User: The target is the bacterial molybdopterin synthase catalytic subunit: MPVRIQTKDFDAGAEVAALRRDNPKVGAVASFIGVCRDANDGGAVTKMTLEHYPGMTEKALDKIVSEAKSRWEVMDVLVVHRVGELKPTDQIVLVVVTGAHRGEAFAACEFIMDYLKTRAPFWKKEETPLGARWVEARSSDDEAAQRWEPPKSSAA

The starting binder is a nanobody: EVQLVESGGGLVQPGGSLRLSCAASGFRFIDYIMSWVRQAPGKGLEWVSYIIPDSDETNYADSVKGRFTISRDNSKNTLYLQMNSLRAEDTASYYCARIGYVFGGDDVWGQGTLVTVSS

Predicted starting complex, target first:
């Protein structure tokens, strides 16, 4: 499957090796790993919870991969995306593209990442309007209530 | 600047219908997944529906399937939610949202429009 969505971590080295193995026409492999960072402007980021819609999200990613393959002459594409709780240093996404030459492999890889920005239905449970909480909080009630209540905009 | 503005909320009797609209500006609407999310009084957010760009594919929470229809008009940069067979439990503020990717642009939310379903 060129697209996988999973909660478990992935072994990027093993995935890259598997995609190029036994194909003597491959001359280039381009890959990208998105990783969870610990800070924005020095503020701490302790965790991120990604959610998706099974079936629908995979189809959206399949369309992105198909578009990349229609624009560039590449051979194989793999996208592995994690969901669930992620903490700083965790791998989030792997994109691997094989091809005959580096130009197409890099271009397709970059295109896939850029298109994920606007077309992949993943959402961050912790980002909410005005500090609102989600109906089924997975963390303790205290954590959910304190972190997401806004100081001012409840009057709206 | 990126803006989402909802409209069409109001008071309606059980069994009635309403159509919500969300006007989008400041970004290339056709490229984004758009969603409706609601918040009942004193409750948290509940996902309602979303629609993929360049596709007629839609998805719905079980609580609204068969009663609500999400749609988009990319020529008018407008998202819609047709709500039929409304029930008291549908009473909520309904938010329009643009879904951002993990590393990409932020999720963007509108201010919400209130729907009250009451006799």
């Amino acid at each position: 499957m060129p697209v996988r969505i999973q909660t478990k971590d992935f072994d990027a080295g093993a995935e890259v090796a598997a995609l190029r193995r036994d194909n003597p026409k491959v001359g280039a492999v381009a890959s990208f790993i998105g990783v969870c960072r610990d800070a924005n402007d020095g503020g701490a980021v302790t965790k991120m919870t990604l959610e998706h819609y099974p079936g629908m999200t995979e189809k959206a990613l399949d369309k992105i991969v198909s578009e990349a393959k229609s624009r560039w002459e590449v051979m194989d594409v793999l996208v592995v995306h994690r969901v669930g709780e992620l903490k700083p240093t965790d791998q989030i996404v792997l994109v691997v593209v094989t091809g005959a030459h580096r130009g197409e492999a890099f271009a397709a890889c970059e295109f896939i990442m850029d298109y994920l920005k606007t077309r992949a239905p993943f959402w961050k449970k912790e980002e909410t309007p005005l500090g609102a909480r989600w109906v089924e909080a997975r963390s303790s009630d205290d954590e959910a209530a304190q972190r997401w209540e806004p100081p001012k905009s409840s009057a709206a | 600047e990126v803006q989402l503005v909802e409209s069409g909320g109001g008071l309606v009797q059980p069994g009635g219908s309403l159509r919500l609209s969300c006007a989008a500006s400041g970004f290339r609407f056709i490229d984004y997944i758009m969603s409706w999310v609601r918040q009942a009084p004193g409750k948290g957010l509940e996902w309602v529906s979303y629609i993929i760009p360049d596709s007629d594919e839609t998805n719905y929470a079980d609580s609204v399937k068969g009663r609500f229809t999400i749609s988009r008009d990319n020529s008018k940069n407008t998202l819609y939610l047709q709500m039929n067979s409304l029930r008291a439990e549908d009473t909520a503020s309904y938010y329009c949202a643009r879904i951002g990717y993990v590393f990409g642009g932020d999720d963007v939310w509108g201010q919400g429009t209130l729907v009250t379903v009451s006799s």

Where does it sit?

Expert: Its CDR3 loop puts Y101, V102 and F103 against a largely hydrophobic patch that includes target V35, M48, I92 and F122. CDR1 and CDR2 flank target R119, and the framework meets target W134. Numbering is sequential along each chain. All structures and binding outcomes here are computed, not measured.

User: Call the best design so far the template. How does it bind with the swaps D31->I, I52->M, I99->H and D106->Q?

Expert: D31 pairs with target R119, I52 touches target M56, I99 touches target W123, and D106 has no steady partner. The design is predicted to bind more tightly and becomes the template. In a shifted pose, I31 makes a backbone hydrogen bond with target T118, M52 meets target A60 and K63, and Q106 meets target V135. H99 packs against target P121 and hydrogen-bonds to the target's F122 backbone, which may help, though no swap is isolated.

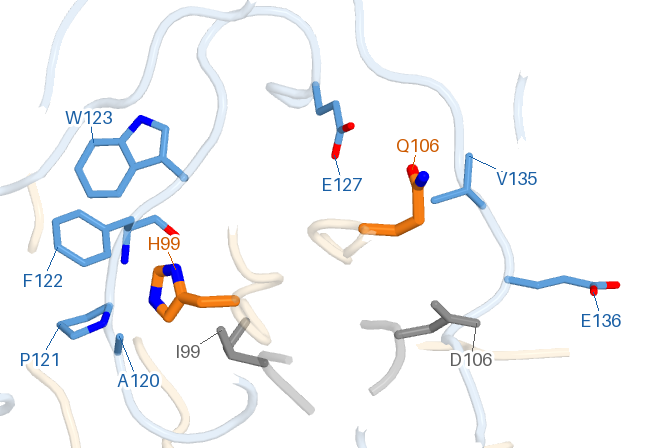
I99->H and D106->Q near target P121, F122 and V135, with old side chains gray, new ones orange and target residues blue. Each close-up shows one of several predicted models, with close polar atoms joined by dashes; some don't hold up in repeat predictions, and the text doesn't count them.

User: Imagine R98->W with D107->Y. How would affinity compare?

Expert: R98 grazes target A137, while D107 touches target W123 and salt-bridges target K124. Predicted affinity is lower, so the template stays. W98 finds no steady partner, and Y107 loses the bridge. Bulk at 107 may contribute.

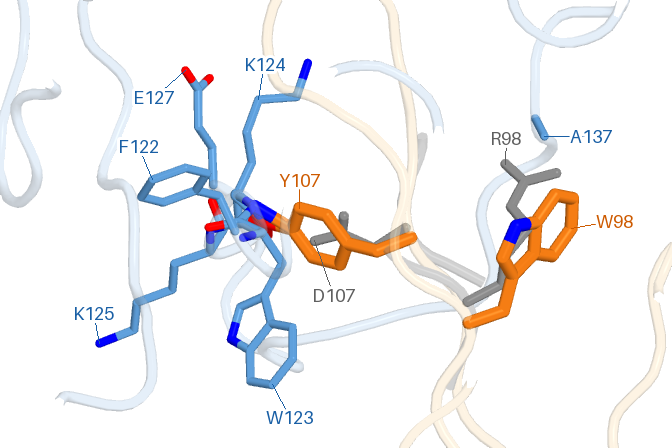
D107->Y and R98->W near target W123, K124 and A137.

User: Are Y32->L and N59->D likely to hurt?

Expert: Y32 touches target T118 and hydrogen-bonds to target D142; N59 brushes target M56 and K59. Yes, the pair is predicted to hurt and is dropped. D59 gains a salt bridge with target K59, but L32 keeps only target T118, and binder D107 loses its bridge. Those losses may outweigh the gain.

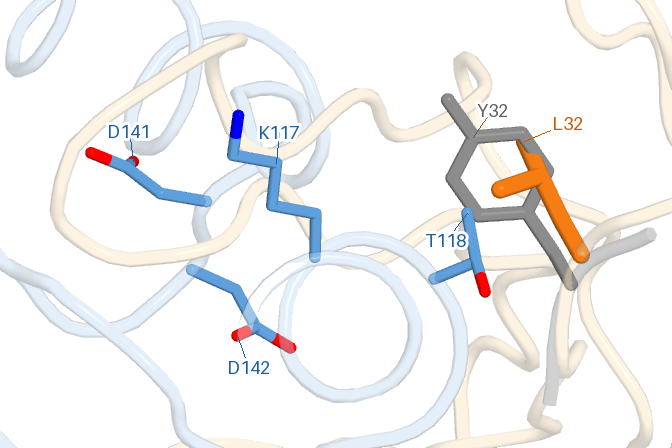
Y32->L near target T118 and D142.

User: Do S55->D and D107->G cost any binding?

Expert: S55 has no steady contact; D107 pairs with target K124 but lies near target E127, another acid. No, predicted binding improves, and both swaps join the template. D55 has no steady partner either, while G107 keeps a backbone hydrogen bond to target E127. The pose shifts, restoring framework contacts with target A132, R133 and W134. Removing bulk and repulsion at 107 plausibly allows this.

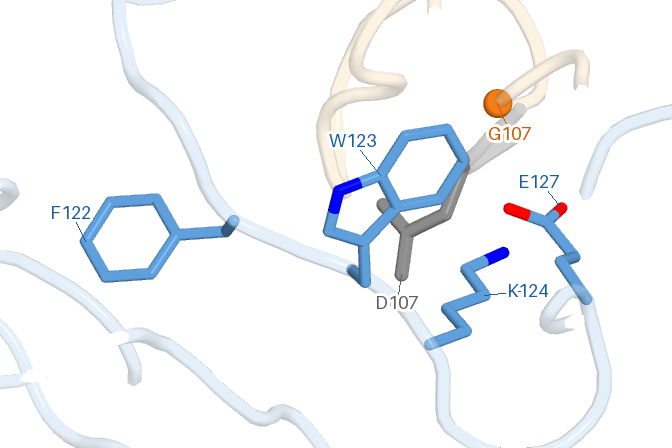
D107->G near target K124 and E127.

User: Briefly: N59->D alone and binding?

Expert: N59 only skims target K59. Predicted binding is about the same, so the template stays. D59 also skims that lysine, apparently too loosely for its charge to matter.

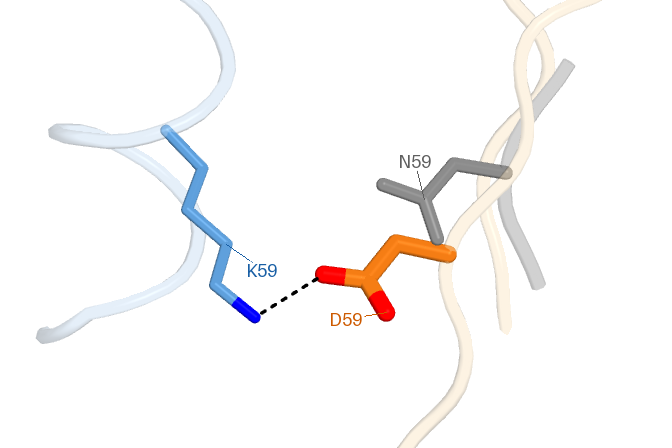
N59->D near target K59.

User: Describe how a design with H99->Y and Y101->N binds.

Expert: H99 contacts target P121 and W123. Y101 hydrogen-bonds to target H81 and nestles among target L116, K117, A120 and F122. The design is predicted to bind far more weakly and is discarded. No reliable pose emerges, so its contacts are unknown. Asparagine probably cannot fill the tyrosine's space, though Y99 may share the blame.

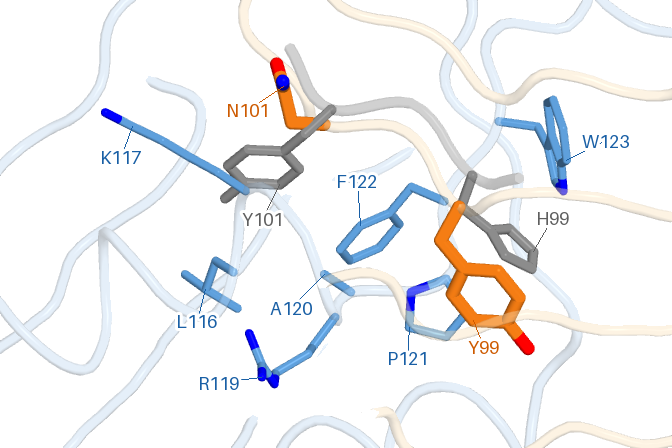
Y101->N and H99->Y, laid onto the template's pose, near target L116, F122 and W123.

User: Suppose the swaps are I31->L, N59->S, G100->D and V102->A. How does affinity compare?

Expert: I31 makes backbone hydrogen bonds with target T118 and R119, and V102 rests against target M48, L50 and I92. N59 brushes target K59, and G100 target A120 and F122. Computed affinity is far lower, so the template stands. The binder cannot be placed with confidence. Less hydrophobic packing at 102, or a charge at 100, could be responsible.

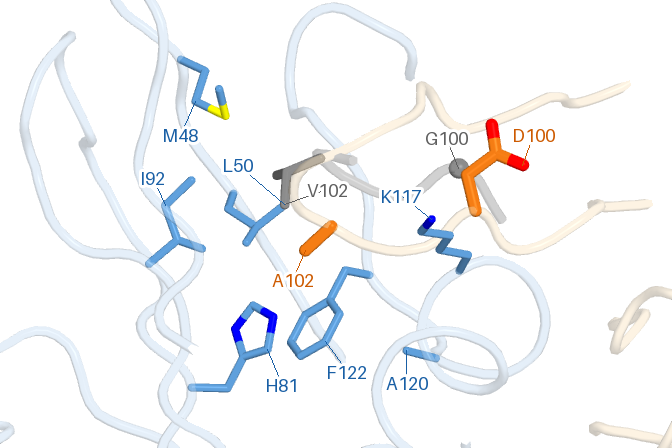
V102->A and G100->D, laid onto the template's pose, near target M48, L50, I92 and F122.

User: Would I31->D, E57->D, H99->I and Q106->E harm the interaction?

Expert: The old residues touch, respectively, target T118, K63, the P121 and W123 pair, and E127. Yes, harm is predicted, and none is kept. D31 still touches target T118, and D57 bridges target K59 and K63. However, I99 loses histidine's hydrogen bond to target W123, and E106 approaches the target acids D41 and E127. Both are plausible costs.

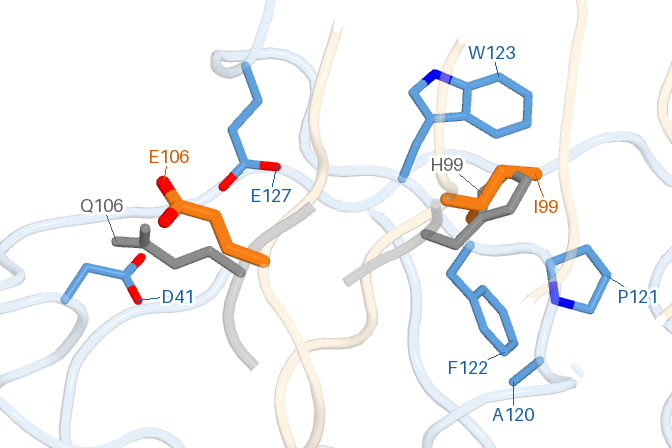
H99->I and Q106->E near target D41, W123 and E127.

User: Does G107->L cost anything?

Expert: G107 has just its backbone hydrogen bond to target E127. Yes, the predicted loss is large, so glycine stays. L107 keeps that bond and packs against target W123, but binder A97 loses that tryptophan, and binder I31 loses both backbone bonds. A bulky side chain here seems to disturb the fit elsewhere.

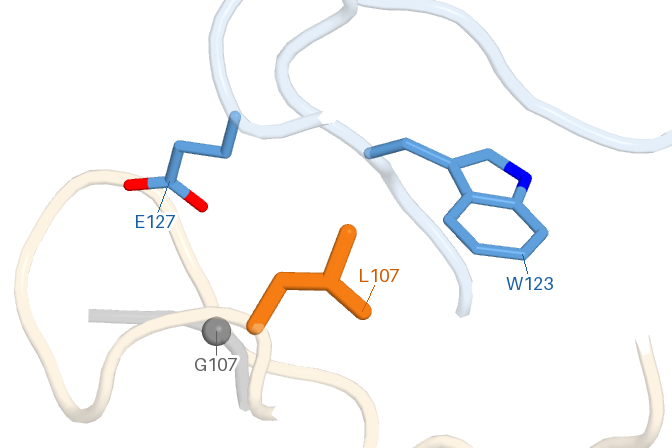
G107->L near target W123 and E127.

User: In short: H99->I with Q106->D?

Expert: H99 touches target P121 and hydrogen-bonds to target W123; Q106 lies against target E127. The pair impairs predicted binding and is not kept. I99 preserves the packing without the hydrogen bond, and D106 sets an acid beside target E127. Either could explain the decline.

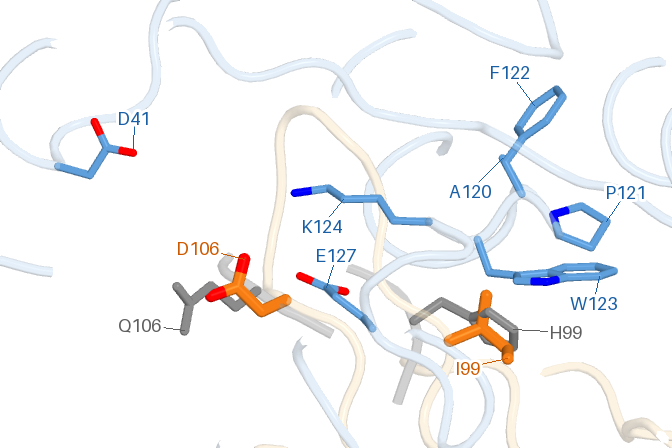
H99->I and Q106->D near target P121, W123 and E127.

User: How does the I33->L design bind compared with the template?

Expert: I33 shares a backbone hydrogen bond with target T118 and leans on target R119. The design is predicted to bind more tightly and becomes the template. L33 makes the same contacts, while binder Y50 and M52 gain contact with target A60. The benefit may be indirect, with leucine's different branching letting CDR2 settle against that helix.

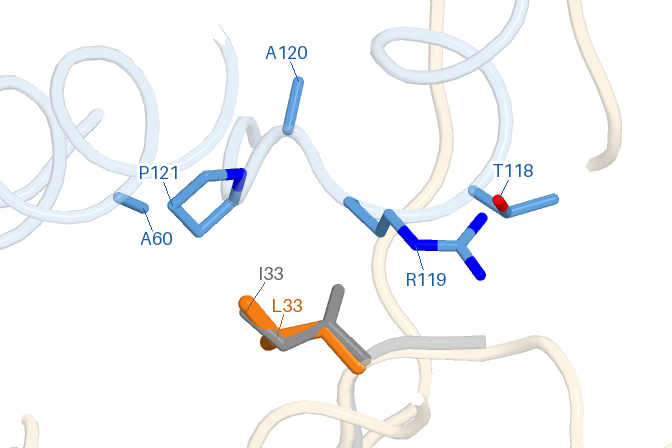
I33->L near target A60, T118 and R119.

User: Picture D54->N with G100->R. What happens to affinity?

Expert: D54 salt-bridges target R119; G100 lightly touches target A120, F122 and E127. Modelled affinity is far lower, and both swaps are dropped. Neutral N54 loses the bridge, and R100 brings positive charge near target K124. Both look electrostatically unfavorable.

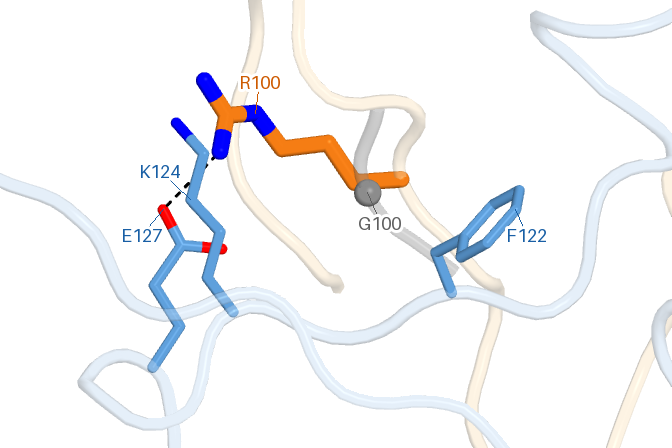
G100->R near target F122, K124 and E127.

User: Are D54->E and G100->E likely to do damage?

Expert: Again, D54 pairs with target R119 and G100 skims target F122 and its neighbors. Yes, predicted binding is weaker, so the template holds. E54 retains the bridge, E100 hardly engages target F122, and binder F103 loses target V35. Every replacement so far at 100 accompanies a loss, suggesting little room there, though none comes alone.

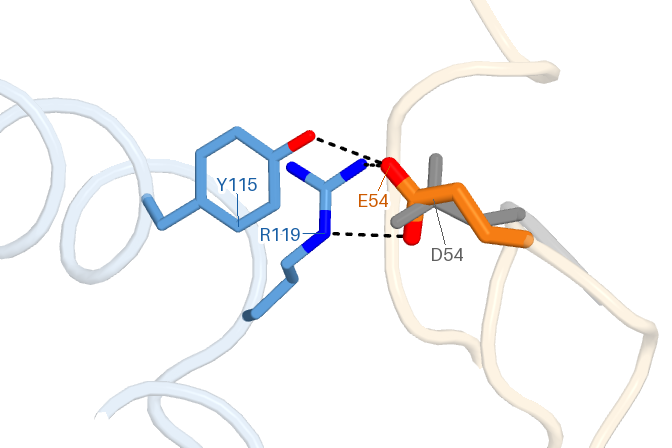
D54->E near target Y115 and R119, with the old binder laid onto the new pose.

User: Is there a binding cost to E57->Y and V102->P?

Expert: E57 salt-bridges target K63, and V102 now touches target M48 and I92. No, a gain is predicted, and both enter the template. Y57 lies against target K63, P102 adds target L50, and binder Y50 gains a hydrogen bond to the target's M56 backbone. Proline may stiffen the loop in a suitable shape, but the swaps' effects are not separated here.

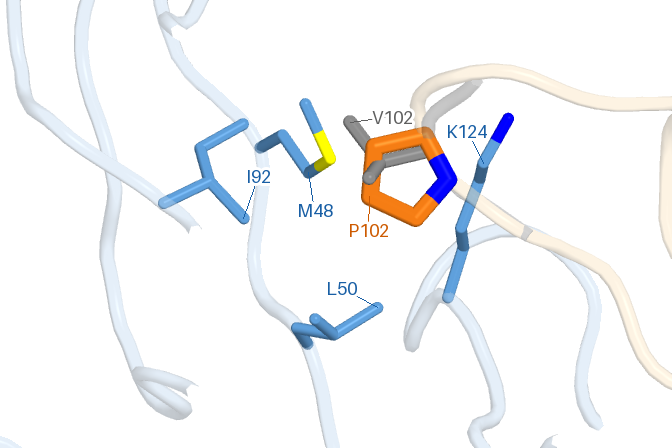
V102->P near target M48, L50 and I92.

User: Briefly: I31->G with P102->V?

Expert: I31 packs against target T118, with backbone bonds to it and target R119; P102 touches target M48, L50 and I92. Predicted binding is impaired, so the template stays. G31 keeps only the bond to target T118, while V102 keeps all three partners. Lost contact at 31 and greater loop flexibility are possible causes.

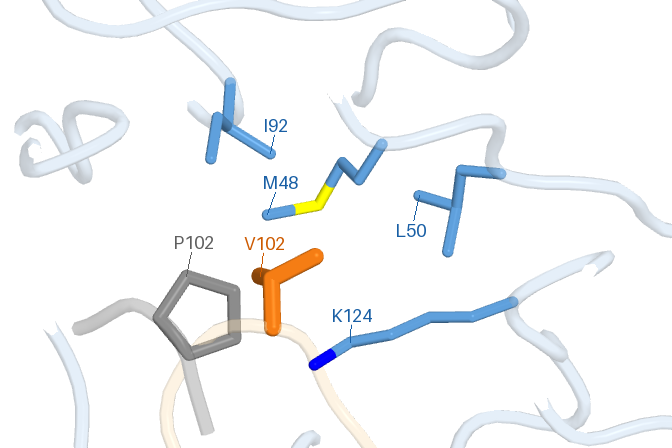
P102->V near target M48, L50 and I92.

User: Describe binding with H99->M, Y101->I, F103->L and Q106->T.

Expert: H99 hydrogen-bonds to the target's F122 backbone, Y101 fills the space between target H81 and F122, F103 covers target G34, V35, I92 and V93, and Q106 grazes target E127. Binding is predicted to be far weaker, and the design is discarded. M99 loses the hydrogen bond, I101 retains only target K117, L103 retains only target G34 and I92, and T106 changes little. Aliphatic side chains apparently cannot replace these rings all together.

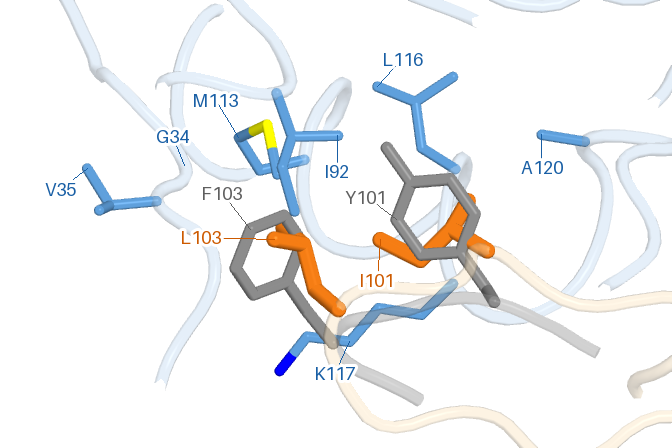
Y101->I and F103->L near target V35, I92, L116 and K117.

User: Which design is best overall?

Expert: The template carrying D31->I, I33->L, I52->M, S55->D, E57->Y, I99->H, V102->P, D106->Q and D107->G is predicted to bind far better than the start: EVQLVESGGGLVQPGGSLRLSCAASGFRFIIYLMSWVRQAPGKGLEWVSYIMPDDDYTNYADSVKGRFTISRDNSKNTLYLQMNSLRAEDTASYYCARHGYPFGGQGVWGQGTLVTVSS

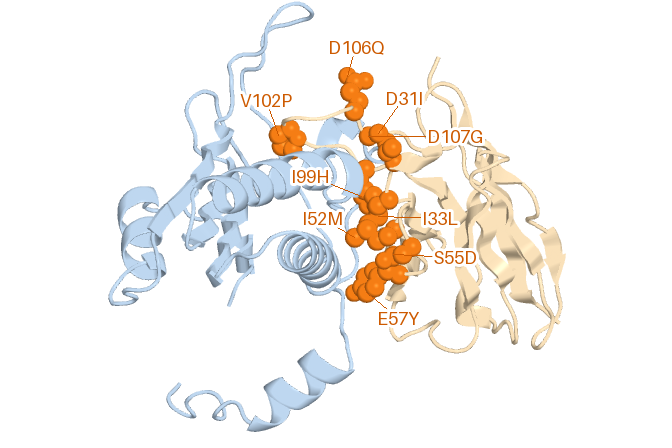
The final complex, with the target pale blue, the binder pale orange and changed side chains as orange spheres.

User: What does this target want from a binder?

Expert: The predictions favor rings in CDR3: histidine at 99 to pack and hydrogen-bond around target F122, tyrosine at 101 reaching target H81, and proline at 102 with phenylalanine at 103 around target I92. They also favor isoleucine at 31, leucine at 33 and aspartate at 54 around target T118 and R119, with binder L45 and W109 against target W134.

They disfavor bulk at 107, where glycine does best, charged side chains at 100, acids at 106 near target E127, and shrinking the CDR3 aromatics. Only the preferences at 33 and 107 rest on single swaps; the rest are inferred from combined swaps and modelled contacts.